The target is a venom allergen 5-like protein from Schistocerca.

Target sequence: MAKLSNKEIEQILLELNDSELSELSDSEETGPETAGDTADTRNEAAQWECRTSQNERDTLEPEKEVSQAENEQPQDNFKWKKMPSTCLGTTVSGPDITADEEGVGSRCGVLRGNGTTRADEIAIVAAHNELRNRVASGAEGRGSPGPQPSASNMNALVWDSELARVAQRWAEQCRFGHDSCRDVARFSVGQNVFQFSTTGTPPGPQWRRAVQAWYDEVASFSRNNVNNYRFSAATGHYSQVVWAVTRYIGCGYTAFTEPGGWTSQLYVCNYGPAGNFIGQSVYITGQSCSRCANGCHSTYTSLCA

Starting minibinder sequence: MISFEDLDEKVKKDVLKAVEELRSRSEITEPQHVALTTTDSNGQKVEVEFVISPDENKFTIQNVKPLK

Predicted complex (target, then binder):
Amino acid sequence: MAKLSNKEIEQILLELNDSELSELSDSEETGPETAGDTADTRNEAAQWECRTSQNERDTLEPEKEVSQAENEQPQDNFKWKKMPSTCLGTTVSGPDITADEEGVGSRCGVLRGNGTTRADEIAIVAAHNELRNRVASGAEGRGSPGPQPSASNMNALVWDSELARVAQRWAEQCRFGHDSCRDVARFSVGQNVFQFSTTGTPPGPQWRRAVQAWYDEVASFSRNNVNNYRFSAATGHYSQVVWAVTRYIGCGYTAFTEPGGWTSQLYVCNYGPAGNFIGQSVYITGQSCSRCANGCHSTYTSLCA
Amino acid sequence: MISFEDLDEKVKKDVLKAVEELRSRSEITEPQHVALTTTDSNGQKVEVEFVISPDENKFTIQNVKPLK
């Protein structure tokens, strides 16, 4: 595994040519300011930002710690950056996006594929449940430190068509990142994204590869954070994959061309209820199924039915 | 394990060019997975798989394989 520092990369690029080094300063990885509001005098509902409830990818703001009210109903003053009840601040409805975000976005270039088949749905759900079952049974030895403890309350996931429609709508924008509005009326929605870019002949959809890449972040996950989730950009995909109280999943896919002879395959999965709430448990440790209201799943015998 | 420093010199240049090109097109806020097809200095066609980190200028070589 090769890793180069910023200085080493700059030196190598200077030796290759005078081409510019791209500045990574246009990324927002450490500085989603989300805070600074233009919230000068906005109307209370119409001016809230829709994207704030999905900040678990950003390492920047663990939410300001609430005083002692973490155990009580939030009063809005603790500030979960929760998505407002509408993305446009008018009414409670499903996720809402601008007109640019309906249908296939203009950034897609030549669209080489879109959507998920029934076989994809089955593969996505199976891949997640196999990995959730592995963790719940206590079979995952990796971690920093591992091994991961077994889970008493890990739900089996089921496919959800509403989550899938929202995920597909975002995938059709052909942007590698997170949409700002994805929550549904039933719950807040978490999200994992994966993109594979190639100059060769693109493969068909690689759903198990995407799910495995999210899960393999377990190698960096501390077992000591299972009962008290702390944000980490290095493990946020893993913690959502194995978030015990999440029940529903729906995913979307596009394959599209980019300049320079690239083809990109974008994979988006939405999860409900969302995981990755700082301070909550990823799952409750204990003997598998011992906290399942309806017993164990018949196929994934360490998961709740 | 494959170190970037151990790659063929032409392959190294092509990987760095691809990293620069992909970073210039969008903000990278997630690990980006890449398969680059190129030719080494001996004319052998190869595929290089690597991951571009959202951290500045970090990427990790995952695999290099010859192509026909």

Every structure and every effect on binding described here is a computed prediction rather than a measurement.

## Candidate 1: Pro31Arg

Binder Pro31, in a loop, only grazes target Phe176 and His237. The prediction for Pro31Arg is reduced binding. The arginine forms a salt bridge with target Glu217, but the binder shifts, which may cost more than the charge pair returns.

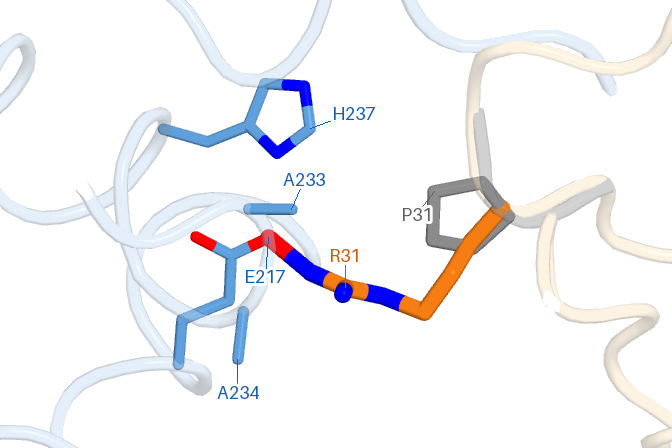
Pro31Arg, with the old side chain gray, the new one orange, and target Glu217 and His237 among the blue residues. Each close-up shows one of several predicted models, with close polar atoms joined by dashes; the text counts only contacts that most of the models share.

## Candidate 2: Ile2Met, Arg23Phe

Neither Ile2 nor Arg23 of the starting binder has a lasting target contact. Here the changes lower predicted binding. Met2 stays free, while Phe23 meets target Ile9 in an altered pose. These contacts do not explain the loss.

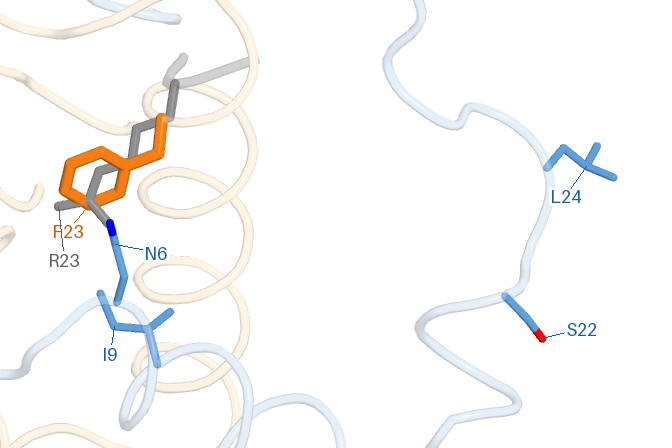
Arg23Phe with target Asn6, Ile9 and Leu24.

## Candidate 3: Lys13Arg, Glu21Lys, Leu36Ile

On the binder's helix, Lys13 is free and Glu21 hydrogen-bonds to target Trp262. On its first strand, Leu36 rests against target Thr199 and Trp262. The variant is predicted to bind far less strongly. As the binder moves, Arg13 reaches target Leu16, Lys21 loses the hydrogen bond, and Ile36 keeps only Trp262. Lysine cannot accept a bond from the tryptophan's NH, which may contribute.

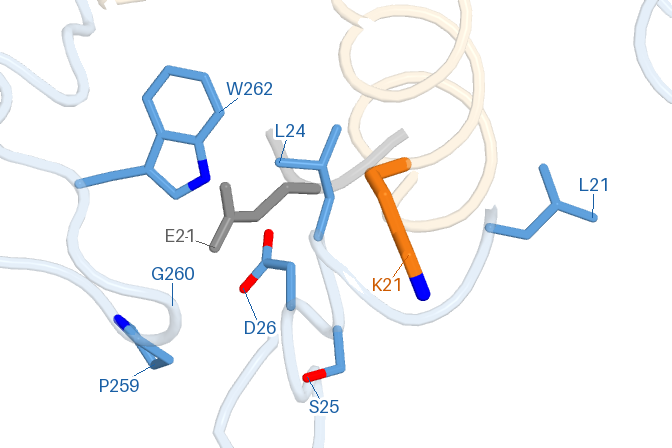
Glu21Lys with target Leu21, Leu24, Asp26 and Trp262.

## Candidate 4: Ala35Tyr, Asp55Tyr, Phe59Val

Binder Ala35 touches target Phe196 and pairs its backbone with Ser197 and Thr199, while binder Asp55 and Phe59 have no steady partners. Predicted affinity after these changes is greatly reduced. No reliable bound arrangement emerges. Tyrosine may crowd the paired strands, though its effect is not isolated.

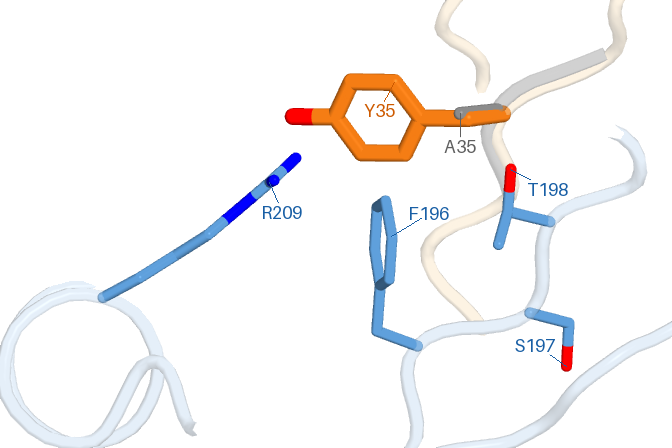
Ala35Tyr laid onto the earlier pose, with target Phe196, Ser197 and Thr198.

## Candidate 5: Glu20Gln, Glu27Lys, Leu36Phe

Binder Glu20 is free, Glu27 brushes target Phe176, and Leu36 lies against target Thr199 and Trp262. The changes are expected to weaken binding sharply. The binder cannot be placed with confidence, so the cause is uncertain: the ring may be too bulky, or the altered charge unfavorable.

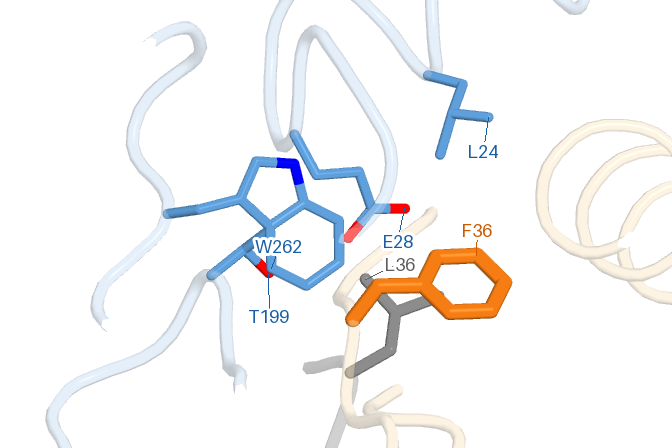
Leu36Phe with target Thr199 and Trp262.

## Candidate 6: Glu30Tyr, Ala35Gln, Pro54His

Binder Glu30 sits against target Phe176 and Val193 and hydrogen-bonds to His178 and His237. Binder Ala35 pairs with the target strand, and Pro54 is free. The prediction is reduced binding. Gln35 keeps the pairing and adds a hydrogen bond to target Thr198, but Tyr30 disengages, and binder Gln32 and Leu36 lose contacts as the pose shifts. Losing the histidine bonds plausibly outweighs the gain.

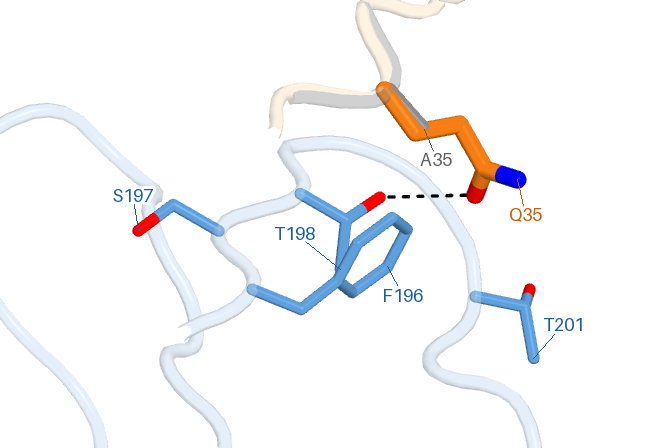
Ala35Gln with target Phe196, Ser197 and Thr198.

## Candidate 7: Glu20Thr, Glu21Leu

Of these two helix glutamates, only Glu21 engages the target, at Trp262. Here the changes lower modelled binding. The helix settles against the target's N-terminal region, Thr20 meeting target Ile12 and Leu13, and Leu21 meeting target Leu24. As with lysine at position 21, the tryptophan hydrogen bond disappears, and the new packing apparently fails to compensate.

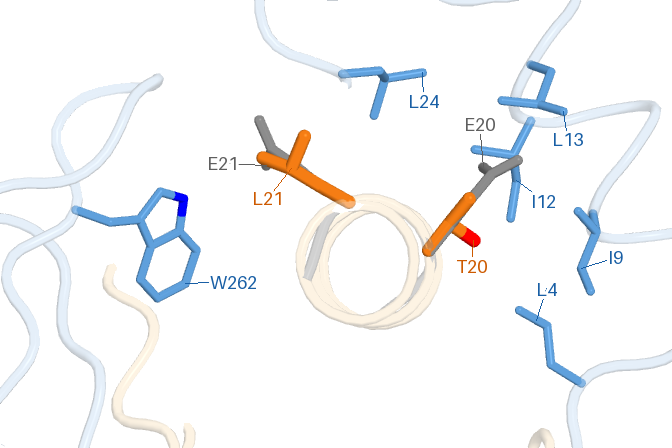
Glu20Thr and Glu21Leu, the old binder laid onto the new pose, with target Ile12, Leu13, Leu24 and Trp262.

## Candidate 8: Leu16Met

Leu16, on the binder's helix, has no stable target partner. The Leu16Met variant is predicted to bind less strongly. The pose moves, but methionine finds no partner either, leaving the loss unexplained.

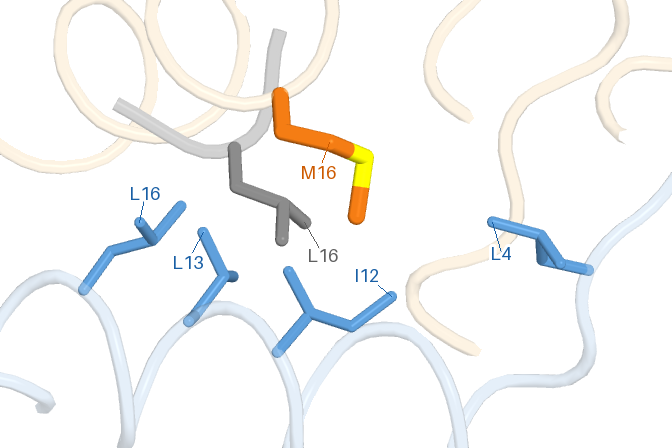
Leu16Met with target Leu4, Ile12 and Leu13.

## Candidate 9: Lys10Asn, Arg25Phe, Thr37Pro

Binder Lys10 is free, Arg25 touches target Pro259 and hydrogen-bonds to its backbone, and Thr37 makes a backbone hydrogen bond to target Thr199. Predicted affinity improves, and this candidate replaces the start as the best design so far.

Phe25 lies against target Glu258, Pro259 and Trp262, Pro37 meets target Thr199 and Gly200, and Asn10 stays free. In the shifted pose, binder Ala35 and Leu36 release Thr199, while binder Phe59 reaches target Ala2. An aromatic ring suits proline and tryptophan surfaces and may drive the gain, although no change is tested alone.

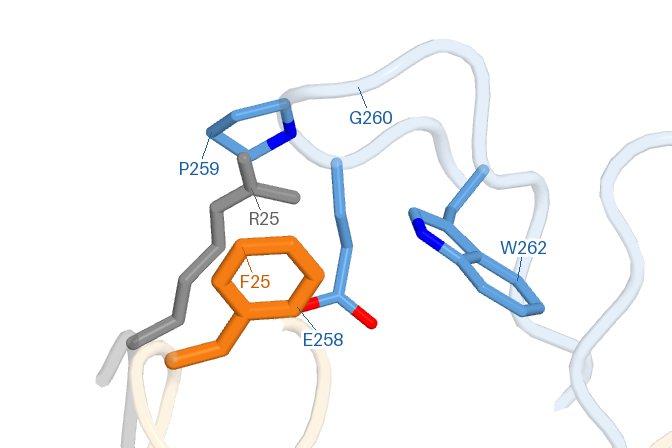
Arg25Phe with target Glu258, Pro259 and Trp262.

## Candidate 10: Thr60Leu

In the best design so far, Thr60 on the third strand touches target Met1. Thr60Leu is expected to weaken binding greatly. No dependable pose remains. Threonine's β-branched side chain favors strands, so replacing it may unsettle the binder's sheet.

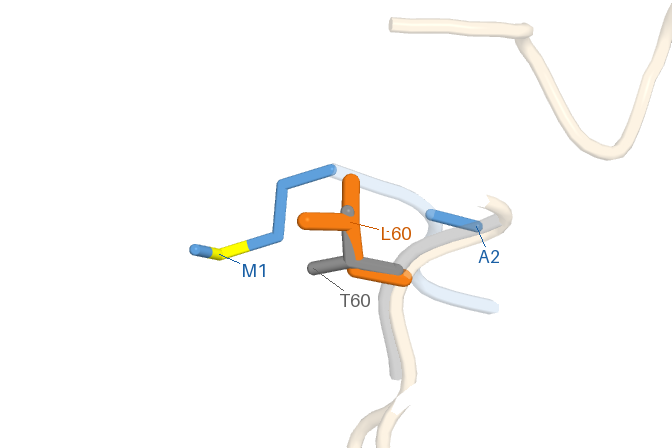
Thr60Leu laid onto the earlier pose, with target Met1 and Ala2.

## Candidate 11: Glu30Arg, Asn57Met

Binder Glu30 bonds to target His178 and His237, and Asn57 touches target Ile9. The prediction for this pair is reduced binding. The binder shifts, with Met57 meeting target Leu4. Arg30 forms a salt bridge with target Glu29 and bonds to the Phe176 backbone but, like tyrosine, loses both histidines. They probably prefer a compact hydrogen-bond acceptor.

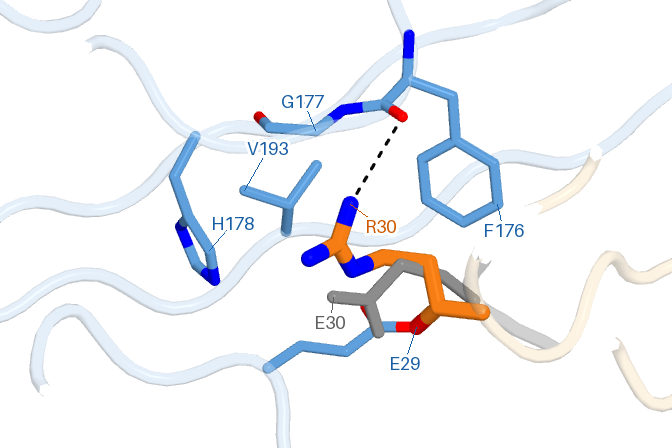
Glu30Arg, the old binder laid onto the new pose, with target Glu29, Phe176 and His178.

## Candidate 12: His33Tyr

Binder His33 rests on target Phe194 and Phe196 and pairs its backbone with Gln195 and Ser197. Here His33Tyr raises predicted binding and is carried forward. Tyrosine keeps the same partners, and its larger ring probably covers the phenylalanines better. The gain comes despite the loss of a salt bridge between binder Glu49 and target Arg209.

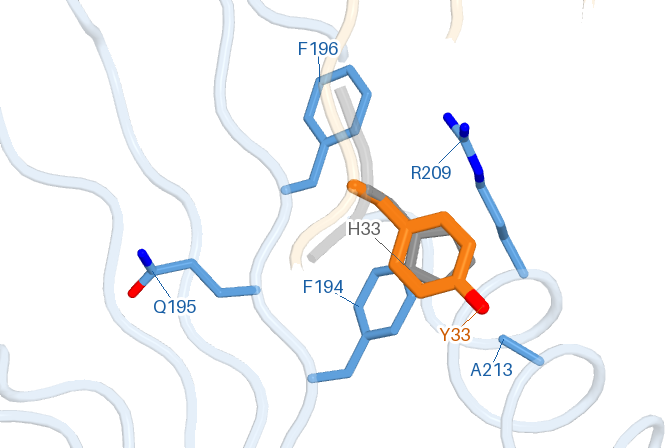
His33Tyr with target Phe194, Phe196 and Arg209.

## Candidate 13: Lys13Ser, Glu49Gln, Thr60Trp

Binder Lys13 is free, Glu49 now only skims target Arg209, and Thr60 touches target Met1. The variant is predicted to bind far less strongly. Its placement is too uncertain to assign contacts. The similar result with Thr60Leu points toward position 60, without clearing the other changes.

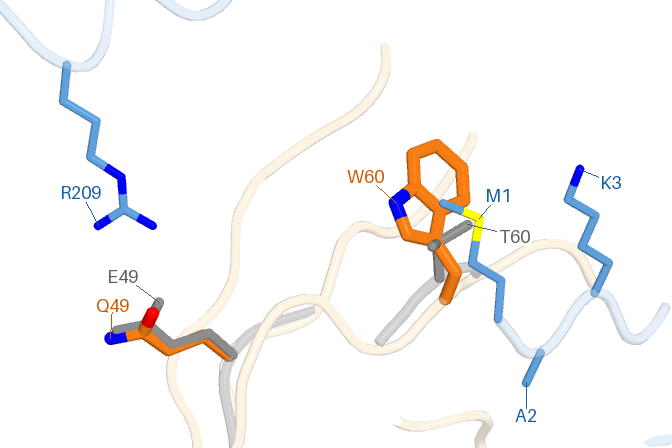
Thr60Trp and Glu49Gln laid onto the earlier pose, with target Met1 and Arg209.

## Candidate 14: Ser26Gln, Gln32Leu

Binder Ser26, in a loop, has no steady partner, while Gln32 touches target Phe176 and hydrogen-bonds to Ser197. Computed affinity improves, and both changes are kept. The pose adjusts, bringing binder Pro31 against target Ala35. Gln26 reaches target Arg107, Arg175 and Phe176, bonding to the last one's backbone, and Leu32 meets target Phe176 and Gln195. A longer polar side chain and a nonpolar one probably enclose Phe176 better together.

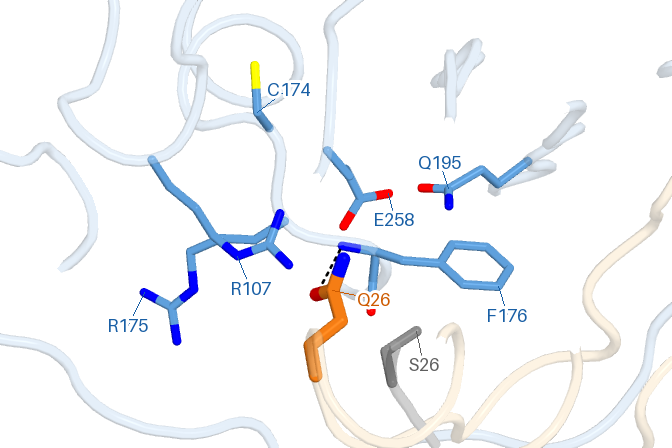
Ser26Gln with target Arg107, Arg175 and Phe176.

## Candidate 15: Val34Gly

Val34, on the binder's first strand, leans on target Trp262. Val34Gly is expected to leave binding about as it is, and valine is retained. Glycine only grazes target Phe196 and Ser197. As the binder shifts, its Leu36 leaves Trp262 and its Leu22 reaches Ser197, perhaps offsetting the lost packing.

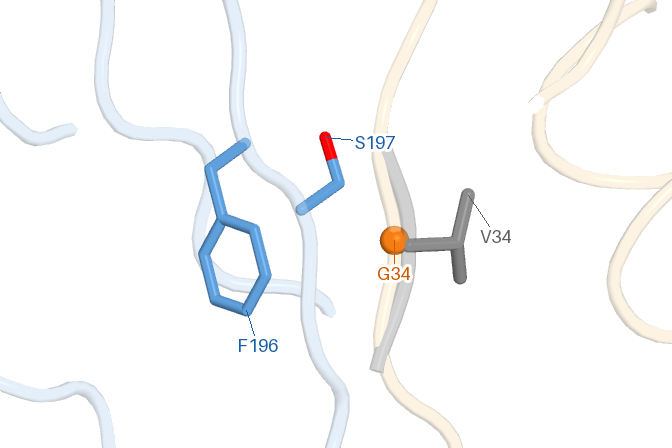
Val34Gly, the old binder laid onto the new pose, with target Phe196 and Ser197.

## What the target wants

Candidate 14 is the best overall, with a confidently modelled interface and far better predicted binding than the start. It carries Lys10Asn, Arg25Phe, Ser26Gln, Gln32Leu, His33Tyr and Thr37Pro.

Final sequence: MISFEDLDENVKKDVLKAVEELRSFQEITEPLYVALPTTDSNGQKVEVEFVISPDENKFTIQNVKPLK

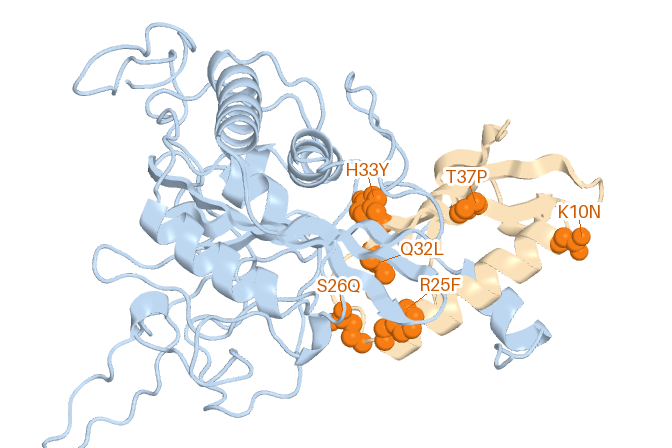
The final complex, with the target pale blue, the binder pale orange and the changed side chains as orange spheres.

The predictions favor a binder strand that pairs with target Gln195 and Ser197 through positions 33 and 35, with tyrosine at 33 covering target Phe194 and Phe196. Around target Trp262, they favor nonpolar binder residues at 18, 22 and 36, an aromatic ring at 25 and a hydrogen-bond acceptor at 21, while the side chain at 34 appears dispensable. Around target Phe176, they favor binder Gln26 and Leu32, with Glu30 holding the two target histidines. Among the gains, only that of Tyr33 is isolated.

The predictions argue against replacing binder Thr60, Pro31 or Leu16 as tried here and, less certainly, against large rings at 35 or 36. They also disfavor trading the hydrogen bonds of binder Glu21 and Glu30 for new contacts with the target's N-terminal region.